# Designing a helical minibinder against a CopG domain protein

The target is a ribbon-helix-helix CopG domain-containing protein from Acidobacteriota.

Target sequence: MIDAASTIEQRLAPVRGREQRSRSVATRFTRAEESLLLQAARAKGKNLREWAREVLLSAASDSASKEADPLFTEVQALRLLLVNTLEPLLRGEKMTPEQFREMLRYVKTNKHKAASDALTSYMQKGVDQP

Starting binder sequence: NKLEELKYIYAVLEDNQEEFQEIIEILEEALEKADDDDTIENAKLDLPIAKFAVKVSKKALKKERKEIKKEMAKQ

A model of the two together, with the target as the first chain:
């Protein structure tokens, strides 16, 4: 039986408490690693804990929003579409409506990866970047 | 480094625009010289898409050029 104190505590427990910083993750660093982290945090005017939390949350968020530039992504989508429609043309093959529909689906599914790969490939090919 | 990222994006877009122009040339040649209906139909489908891709890439290049200029002014 859940007593009333337990139910009230759950309701009165701050929504902030479950969303607040009640969890921790621990890891170990070498002295050299710690020095680098402290230096980076101080450059941002933050203590190590504040800085680390910000970086980790940003990294978790950035992997999803790295391809948030819709114009660049749409250029990659158009490139992907054209490259795939050009192949049947060069072979003299008619593109059926079903093939085109499948190609549109493929482009929608893969445009974000294509955008990411394009930047990664170029960075690796051109080490003398700006 | 944000400036470096912007320059990479710009370089990719330049390559894309060059590719689109090359595709347009291929499609225009196909419309002029192809003697089979399937190739002509495919080229008629793709040509407006390729021309639109050039317009979009031009807009993207203009946007990235402005972003690069703004970032350089910070440094």
């Amino acid at each position: 039986m859940i007593d009333a104190a337990s139910t009230i505590e759950q309701r009165l427990a701050p929504v902030r408490g479950r969303e607040q910083r009640s969890r921790s993750v621990a890891t170990r660093f070498t002295r050299a690693e710690e020095s680098l982290l402290l230096q980076a945090a101080r450059a941002k005017g933050k203590n190590l804990r504040e800085w680390a939390r910000e970086v980790l949350l940003s990294a978790a968020s950035d992997s999803a929003s790295k391809e948030a530039d819709p114009l660049f992504t749409e250029v990659q989508a158009l490139r992907l579409l054209l490259v795939n429609t050009l192949e049947p043309l060069l072979r003299g093959e008619k593109m059926t409506p079903e093939q085109f529909r499948e190609m549109l689906r493929y482009v929608k599914t893969n445009k974000h990866k294509a955008a990411s790969d394009a930047l990664t490939s170029y960075m690796q090919k051109g080490v003398d970047q700006p | 480094n944000k400036l470096e990222e912007l320059k990479y994006i710009y370089a990719v877009l330049e390559d894309n625009q060059e590719e689109f122009q090359e595709i347009i040339e291929i499609l225009e040649e196909a419309l002029e010289k192809a003697d089979d209906d399937d190739t002509i139909e495919n080229a008629k489908l793709d040509l407006p898409i390729a021309k639109f891709a050039v317009k979009v890439s031009k807009k993207a290049l203009k946007k990235e050029r402005k972003e690069i200029k703004k970032e350089m002014a910070k440094q």

Every structure and outcome here is a computed prediction, with no measured affinity behind it.

## The faces toward target Thr85 and Phe72

The first variant makes the binder substitutions Ala11→Arg, Asp46→Asn and Ala53→Arg, and scores far below the starting design, our initial baseline. Originally, Ala11 lies against target Tyr122, Asp46 hydrogen-bonds to target Thr85, and Ala53 meets target Leu78. The variant cannot be placed reliably, so its contacts are unknown. A long, charged arginine plausibly fits poorly against that leucine, but no substitution is tested alone.

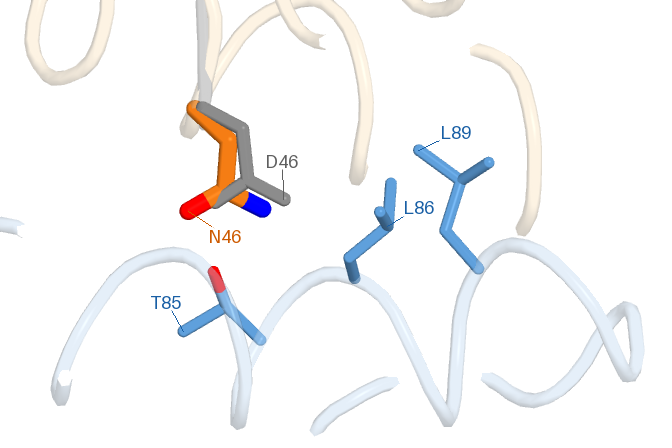
Asp46→Asn, overlaid on the baseline pose near target Thr85, Leu86 and Leu89, with the old side chain gray, the new orange and the target blue. Only one of the repeated predictions is pictured each time, with dashes for its possible hydrogen bonds; only those that persist from model to model count as bonds in the text.

Ile9→Met, Val12→Phe and Leu13→Met, all in binder helix 1, together rank lower. Met9 keeps target Phe72 and Leu119. Phe12 trades target Tyr122 for Gln76, and Met13 holds target Phe72 but loses Val75. Nearby binder residues also lose target Tyr122 and Met123 contacts. All the replacements are hydrophobic, which suggests that shape matters on this surface.

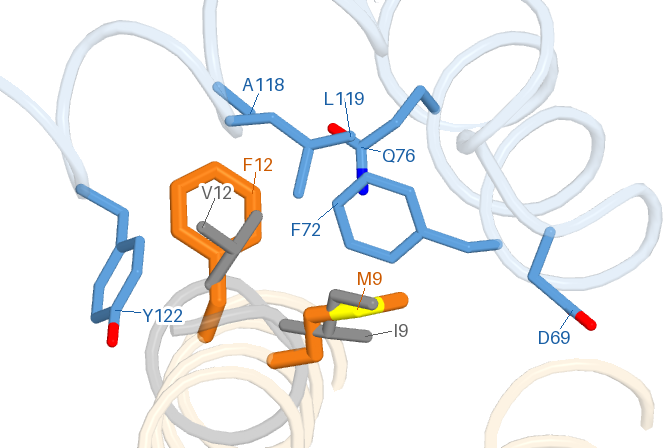
Val12→Phe and Ile9→Met near target Phe72, Gln76, Leu119 and Tyr122.

The combination Val12→His, Ala50→Ser and Ala60→Ser is disfavored by the calculation. His12 gains a hydrogen bond to target Gln76 but gives up Tyr122. The serines retain the alanines' contacts with target Leu82 and Leu71, respectively. A likely cost is removing water from hydroxyl groups that the leucine side chains cannot satisfy.

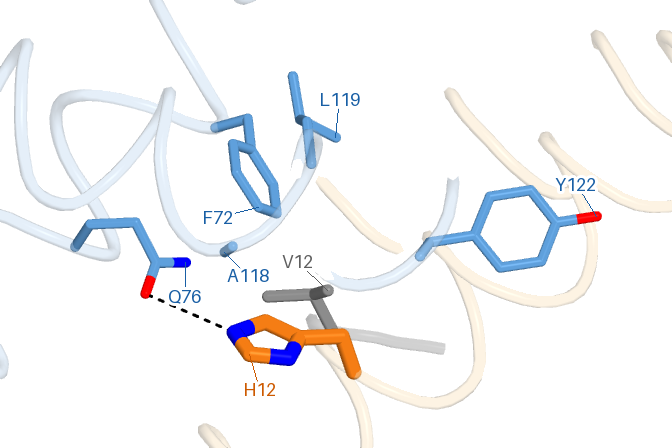
Val12→His among target Phe72, Gln76, Ala118 and Tyr122.

## Around target Tyr122, Leu86 and Arg79

With Tyr8→Leu, Ala11→Glu, Ile23→Met and Asp46→Ile, the design ranks higher and becomes the baseline. Leu8 adds target Leu119 to its contacts with Tyr122 and Met123, while Glu11 stays against target Tyr122. Met23 settles onto target Leu82 and Leu86, which isoleucine only grazes, and binder Leu27 also reaches Leu86. Ile46 replaces the hydrogen bond to target Thr85 with packing. Fuller nonpolar coverage and removal of a charge beside the target's leucines may explain the gain, though the credit cannot be divided.

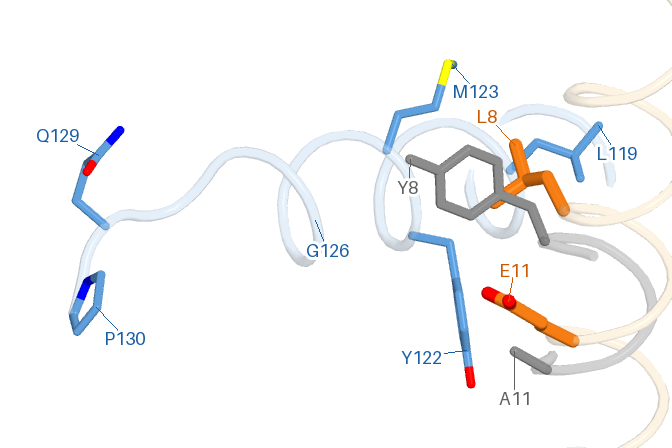
Tyr8→Leu and Ala11→Glu beside target Leu119, Tyr122 and Met123.

Val12→Thr, Asp15→Glu, Glu19→Asp and Ile46→Met are together expected to hurt. Met46 extends beyond target Thr85 to Leu86 and Leu89, but binder helix 1 loses contacts. Thr12 leaves target Tyr122, Glu15 drops the hydrogen bond to that tyrosine, and Asp19 loses the salt bridge to target Arg79. Exchanging aspartate and glutamate preserves charge while changing reach, which may matter here.

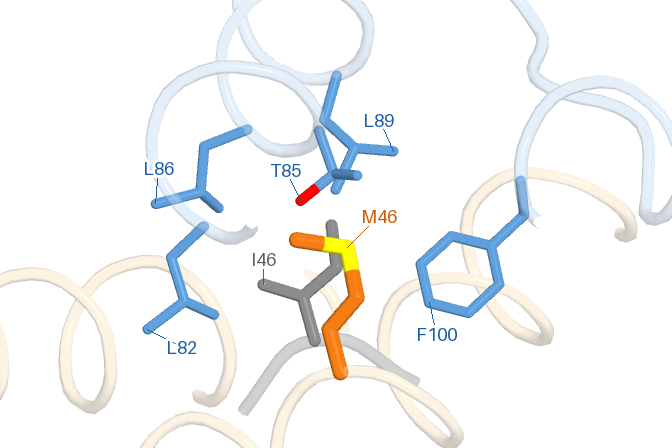
Ile46→Met near target Thr85, Leu86 and Leu89.

A variant carrying Leu8→Ile, Ala60→Leu and Glu64→Ser scores below the baseline. Ile8 keeps the same partners, Leu60 adds target Val75 to Leu71, and Ser64 removes a negative charge near target Asp69 but also a salt bridge to target Lys66. Binder Val56 and Lys63 lose their packing against target Leu78 and Leu71, respectively, perhaps because the larger residue between them shifts helix 2.

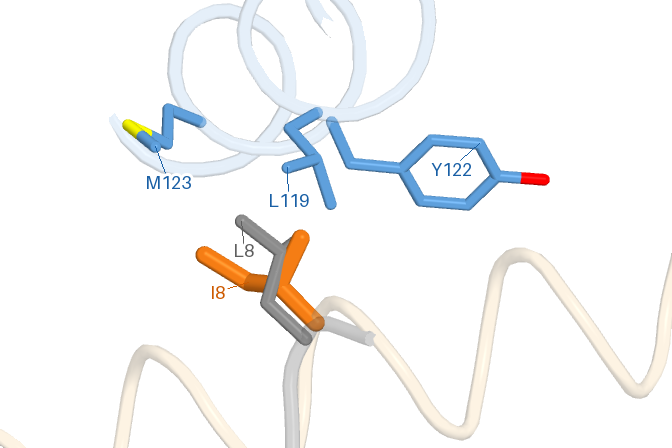
Leu8→Ile against target Leu119, Tyr122 and Met123.

Next, Leu6→Asp, Ile9→Glu, Val12→Ile and Glu19→Trp rank lower as a group. Position 6 has no stable partner either way. Ile12 adds target Ala118 and Leu119, and Trp19 adds target Leu82 and Val83. However, tryptophan forfeits the salt bridge to target Arg79, and Glu9 puts a carboxylate against target Phe72. These costs may outweigh the extra packing.

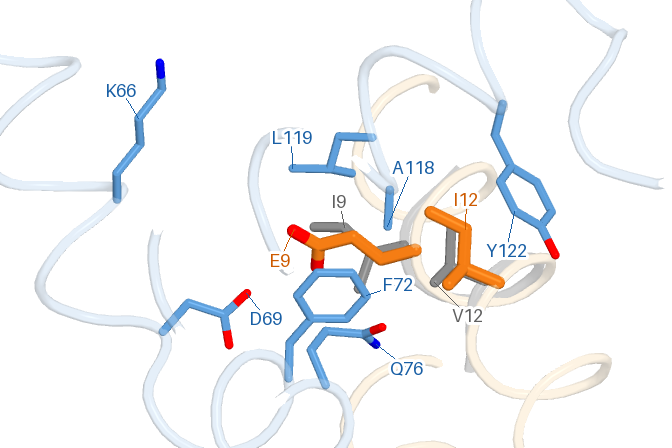
Val12→Ile and Ile9→Glu near target Phe72, Ala118, Leu119 and Tyr122.

## The edges at target Asp69 and Lys94

Ala60→Glu with Lys63→Asn, late in binder helix 2, is disfavored. Glu60 still touches target Leu71 but brings negative charge close to target Asp69. Asn63 loses both the lysine's salt bridge to that aspartate and its packing against the leucine. The likely lesson is electrostatic: an attraction disappears just where a repulsion arrives.

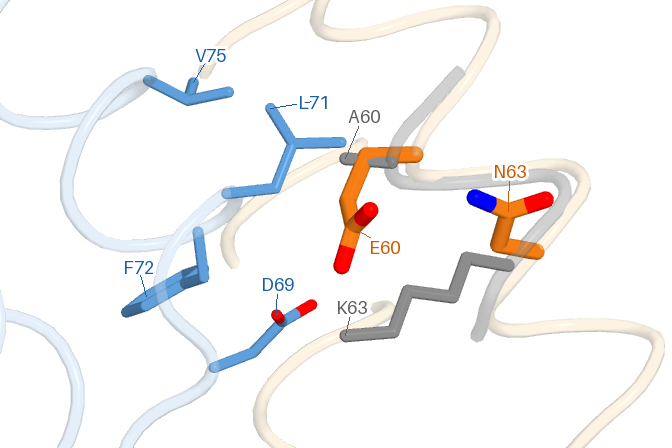
Ala60→Glu and Lys63→Asn beside target Asp69 and Leu71.

Glu5→Asn, Val12→Ile, Leu27→Tyr and Thr39→Ile leave the ranking essentially unchanged and are not retained. Position 5 remains without a steady contact, while Ile12 again adds target Ala118 and Leu119. Tyr27 hydrogen-bonds to the backbone of target Leu86 and reaches Leu89 and Leu90, and Ile39 meets target Leu90 and Arg91. Meanwhile, binder Met23 and Ile26 lose target Leu86, so gains and losses may cancel.

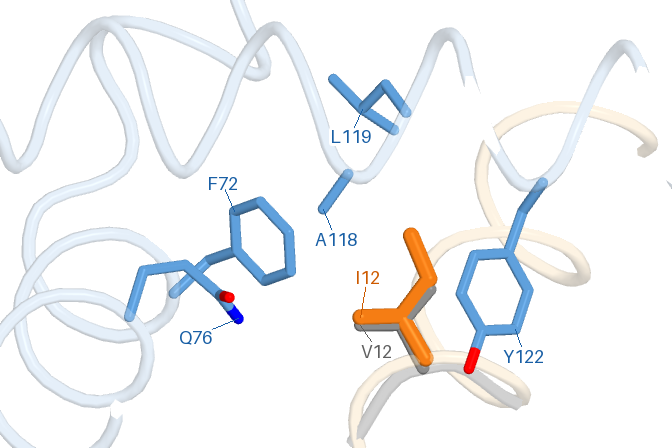
Val12→Ile among target Phe72, Ala118, Leu119 and Tyr122.

Combining Glu11→Phe, Asp38→Ile and Ala50→Gln puts the design far below the baseline. Phe11 keeps target Tyr122. Ile38 touches target Gly92 and Lys94 but cannot form aspartate's salt bridge to the lysine. Gln50 remains against target Leu82, which binder Met23 now loses, possibly through crowding. The hydrogen bond from binder Asp15 to target Tyr122 also disappears, leaving several candidate causes.

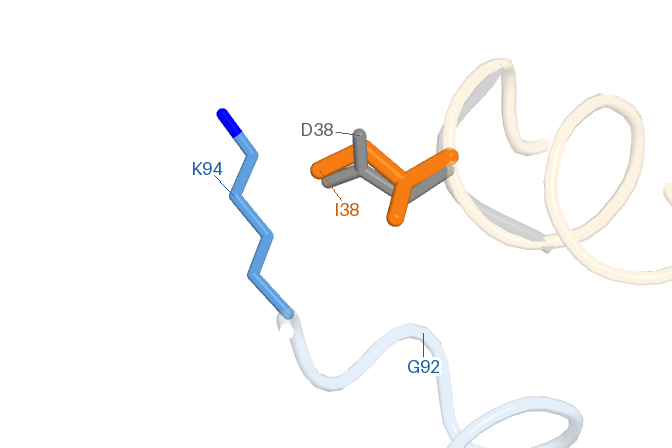
Asp38→Ile near target Gly92 and Lys94, with the old binder overlaid on the new pose.

## Helix 1 along target Val75 and Leu119

Glu5→Ile, Leu13→Glu, Phe20→Thr and Glu64→His are strongly disfavored together, and no reliable binding arrangement emerges. In the baseline, Leu13 covers target Phe72 and Val75, while Phe20 spans target Val75, Arg79 and Leu82. Charging one and shrinking the other probably undermines the hydrophobic center. Histidine also replaces the partner of target Lys66, and the effects cannot be separated.

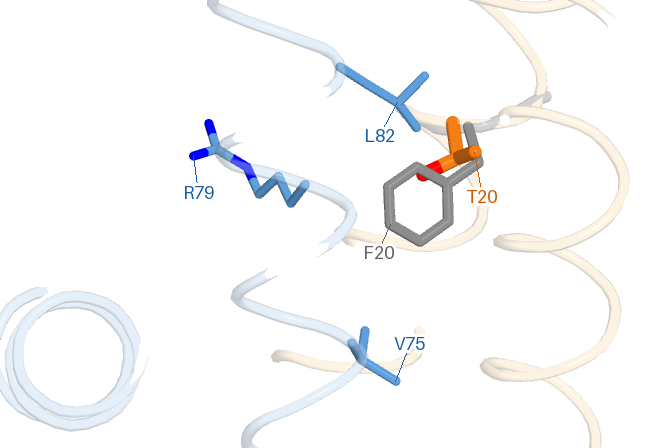
Phe20→Thr, overlaid on the baseline pose near target Val75, Arg79 and Leu82.

The variant with Leu8→Arg, Leu13→Met and Glu19→Asp ranks lower. Arg8 keeps target Tyr122 and Met123 but loses Leu119. Met13 once more loses target Val75, and Asp19 only brushes target Arg79. These recurring losses suggest that leucine's branching suits position 13 and glutamate's length suits position 19.

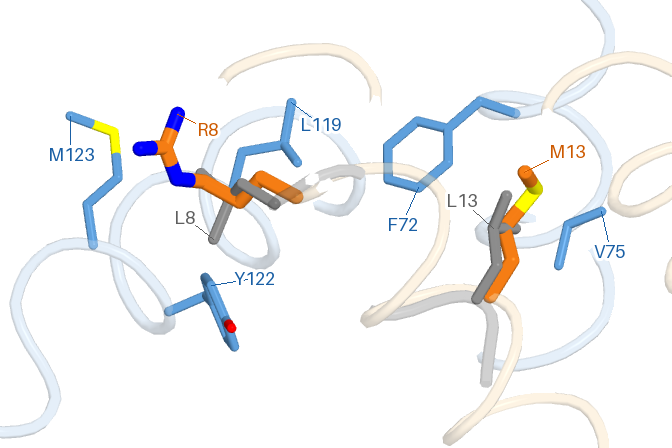
Leu8→Arg and Leu13→Met with target Phe72, Val75, Leu119, Tyr122 and Met123.

Val12→Ile paired with Pro48→Ser scores above the baseline, and both are carried forward. Ile12 keeps target Phe72 and Tyr122 while adding Ala118 and Leu119, so its extra carbon appears to fill available space. Position 48 has no steady target contact before or after, but replacing proline restores a backbone hydrogen-bond donor and may regularize helix 2. Binder Asp36 also gains a salt bridge to target Lys94. Either substitution could contribute, and the earlier Ile12 variants show that its packing does not guarantee a gain.

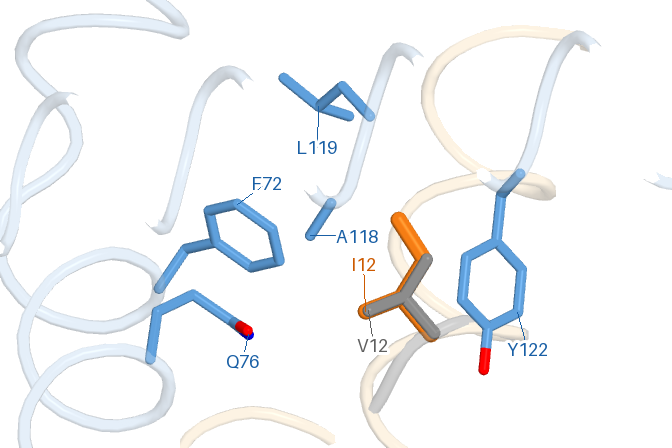
Val12→Ile beside target Phe72, Gln76, Ala118, Leu119 and Tyr122.

## Contacts with target Phe100 and the Lys94 loop

Leu6→Ala and Ile49→Leu score about level with the baseline, which stays in place. Ala6 gives up only a glancing contact with target Lys66. Leu49 keeps target Leu81 but loses Leu82 and Phe100. The contacts do not explain why this loss is tolerated.

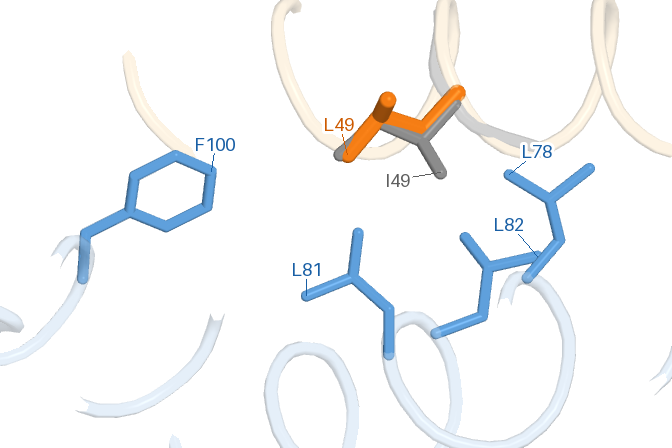
Ile49→Leu among target Leu78, Leu81, Leu82 and Phe100.

Glu11→Ala, Ile12→Arg, Asp38→Ser and Ala60→Met are expected to hurt substantially. Ala11 and Ser38 keep target Tyr122 and Lys94, respectively, and Met60 adds target Phe72. Arg12 loses target Leu119 and introduces positive charge into a largely nonpolar site near target Arg79, making it a plausible cause. Binder Leu45 and Ile49 also lose target Phe100.

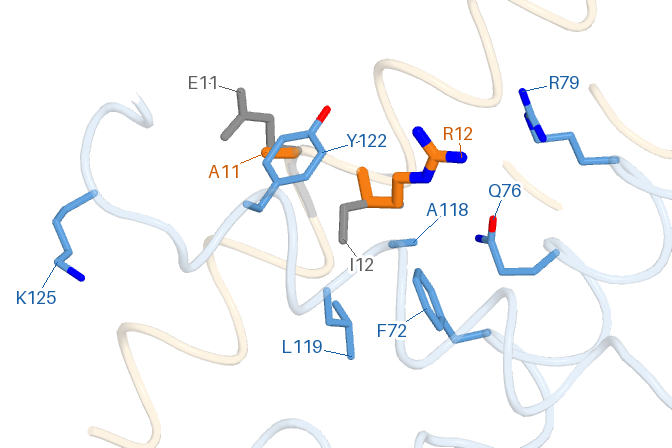
Ile12→Arg and Glu11→Ala near target Phe72, Arg79, Leu119 and Tyr122.

Glu5→Met, Thr39→Leu and Lys55→Arg are favored by the calculation and enter the baseline. Where Thr39 only skims target Leu89 and Lys94, Leu39 rests against the target loop at Gly92 and Lys94. Lysine's hydrocarbon stem can accommodate a nonpolar neighbor, which may explain the fit. Met5 gains light contact with target Leu119 and Met123, while position 55 still has no stable partner. The loop packing is the clearest change, but its effect is not isolated.

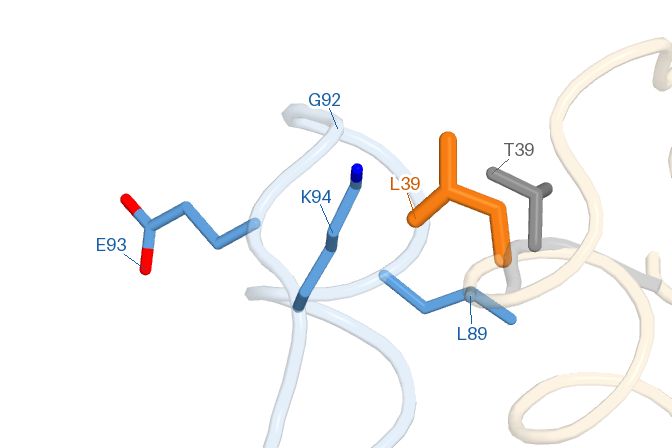
Thr39→Leu beside target Leu89, Gly92, Glu93 and Lys94.

## Helix 2 along target Leu78

With Glu19→Asp, Val56→Ser and Ala60→Glu, the design ranks much lower. This time Asp19 keeps the salt bridge to target Arg79, although it loses the packing. Ser56 retains little of valine's contact with target Leu78, and Glu60 again approaches target Asp69. Reduced packing and charge repulsion probably combine.

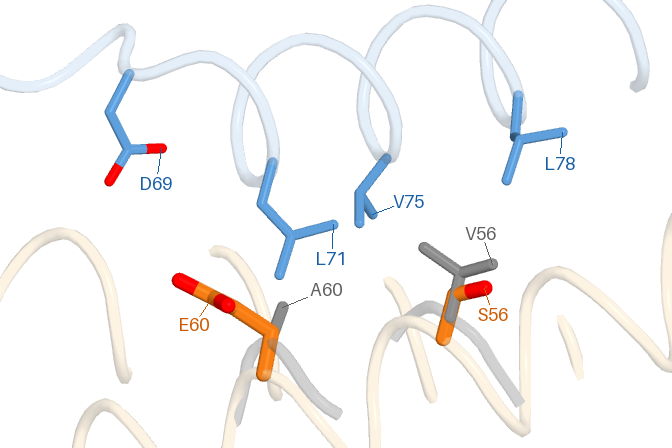
Ala60→Glu and Val56→Ser near target Asp69, Leu71, Val75 and Leu78.

Ile49→Leu with Ser57→Ala scores far below the baseline. Leu49 keeps target Leu81 and Leu82 but loses Phe100, while position 57 grazes target Val75 in both designs. These modest changes do not explain so large a drop. Since Ile49→Leu is tolerated in an earlier variant, Ser57→Ala or the changed background may matter.

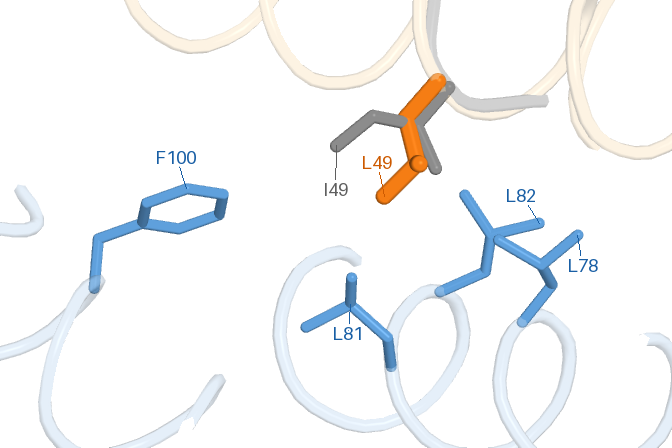
Ile49→Leu with target Leu78, Leu81, Leu82 and Phe100.

## The whole interface

The best design is the baseline established by Glu5→Met, Thr39→Leu and Lys55→Arg. It also carries Tyr8→Leu, Ala11→Glu, Val12→Ile, Ile23→Met, Asp46→Ile and Pro48→Ser. It ranks far above the start, and its interface is predicted with confidence.

Final binder sequence: NKLEMLKLIYEILEDNQEEFQEMIEILEEALEKADDDDLIENAKLILSIAKFAVRVSKKALKKERKEIKKEMAKQ

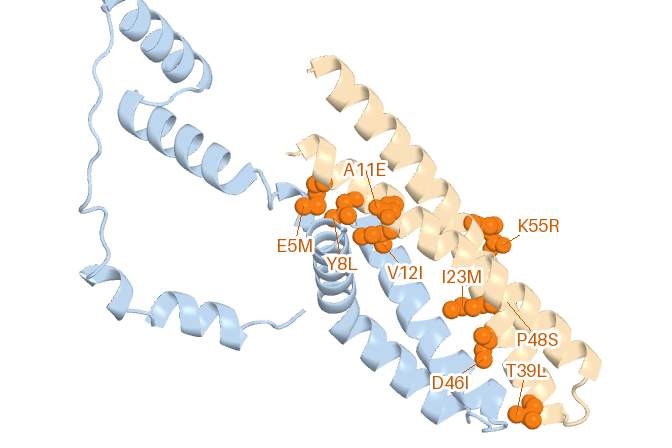
The final complex, with the target pale blue, the binder pale orange and side chains that differ from the start as orange spheres.

The predictions favor a continuous, closely fitted hydrophobic face. On binder helix 1, Leu8, Ile9, Ile12 and Leu13 cover the patch around target Phe72 and Tyr122, while Phe20, Met23 and Leu27 continue from target Val75 to Leu86. On helix 2, Leu39 meets the target loop, Ile46 covers target Thr85 and Leu89, and Ile49 reaches target Phe100. Small nonpolar residues at binder positions 50, 53, 56 and 60 suit the opposing leucines.

Matched polar partners border this face in the favored design. Binder Asp15 and Asn16 hydrogen-bond to target Tyr122 and Gln76, respectively. Binder Glu19 pairs with target Arg79, binder Asp36 and Asp38 with target Lys94, and binder Lys63 with target Asp69.

Because substitutions come in groups, the cautions are inferences. The predictions disfavor variants that put polar or charged residues on the hydrophobic face, enlarge binder alanines 50, 53 or 60, shorten binder Glu19, or add negative charge near target Asp69. Extra contact is expected to help most when the surrounding packing and charge pairs survive.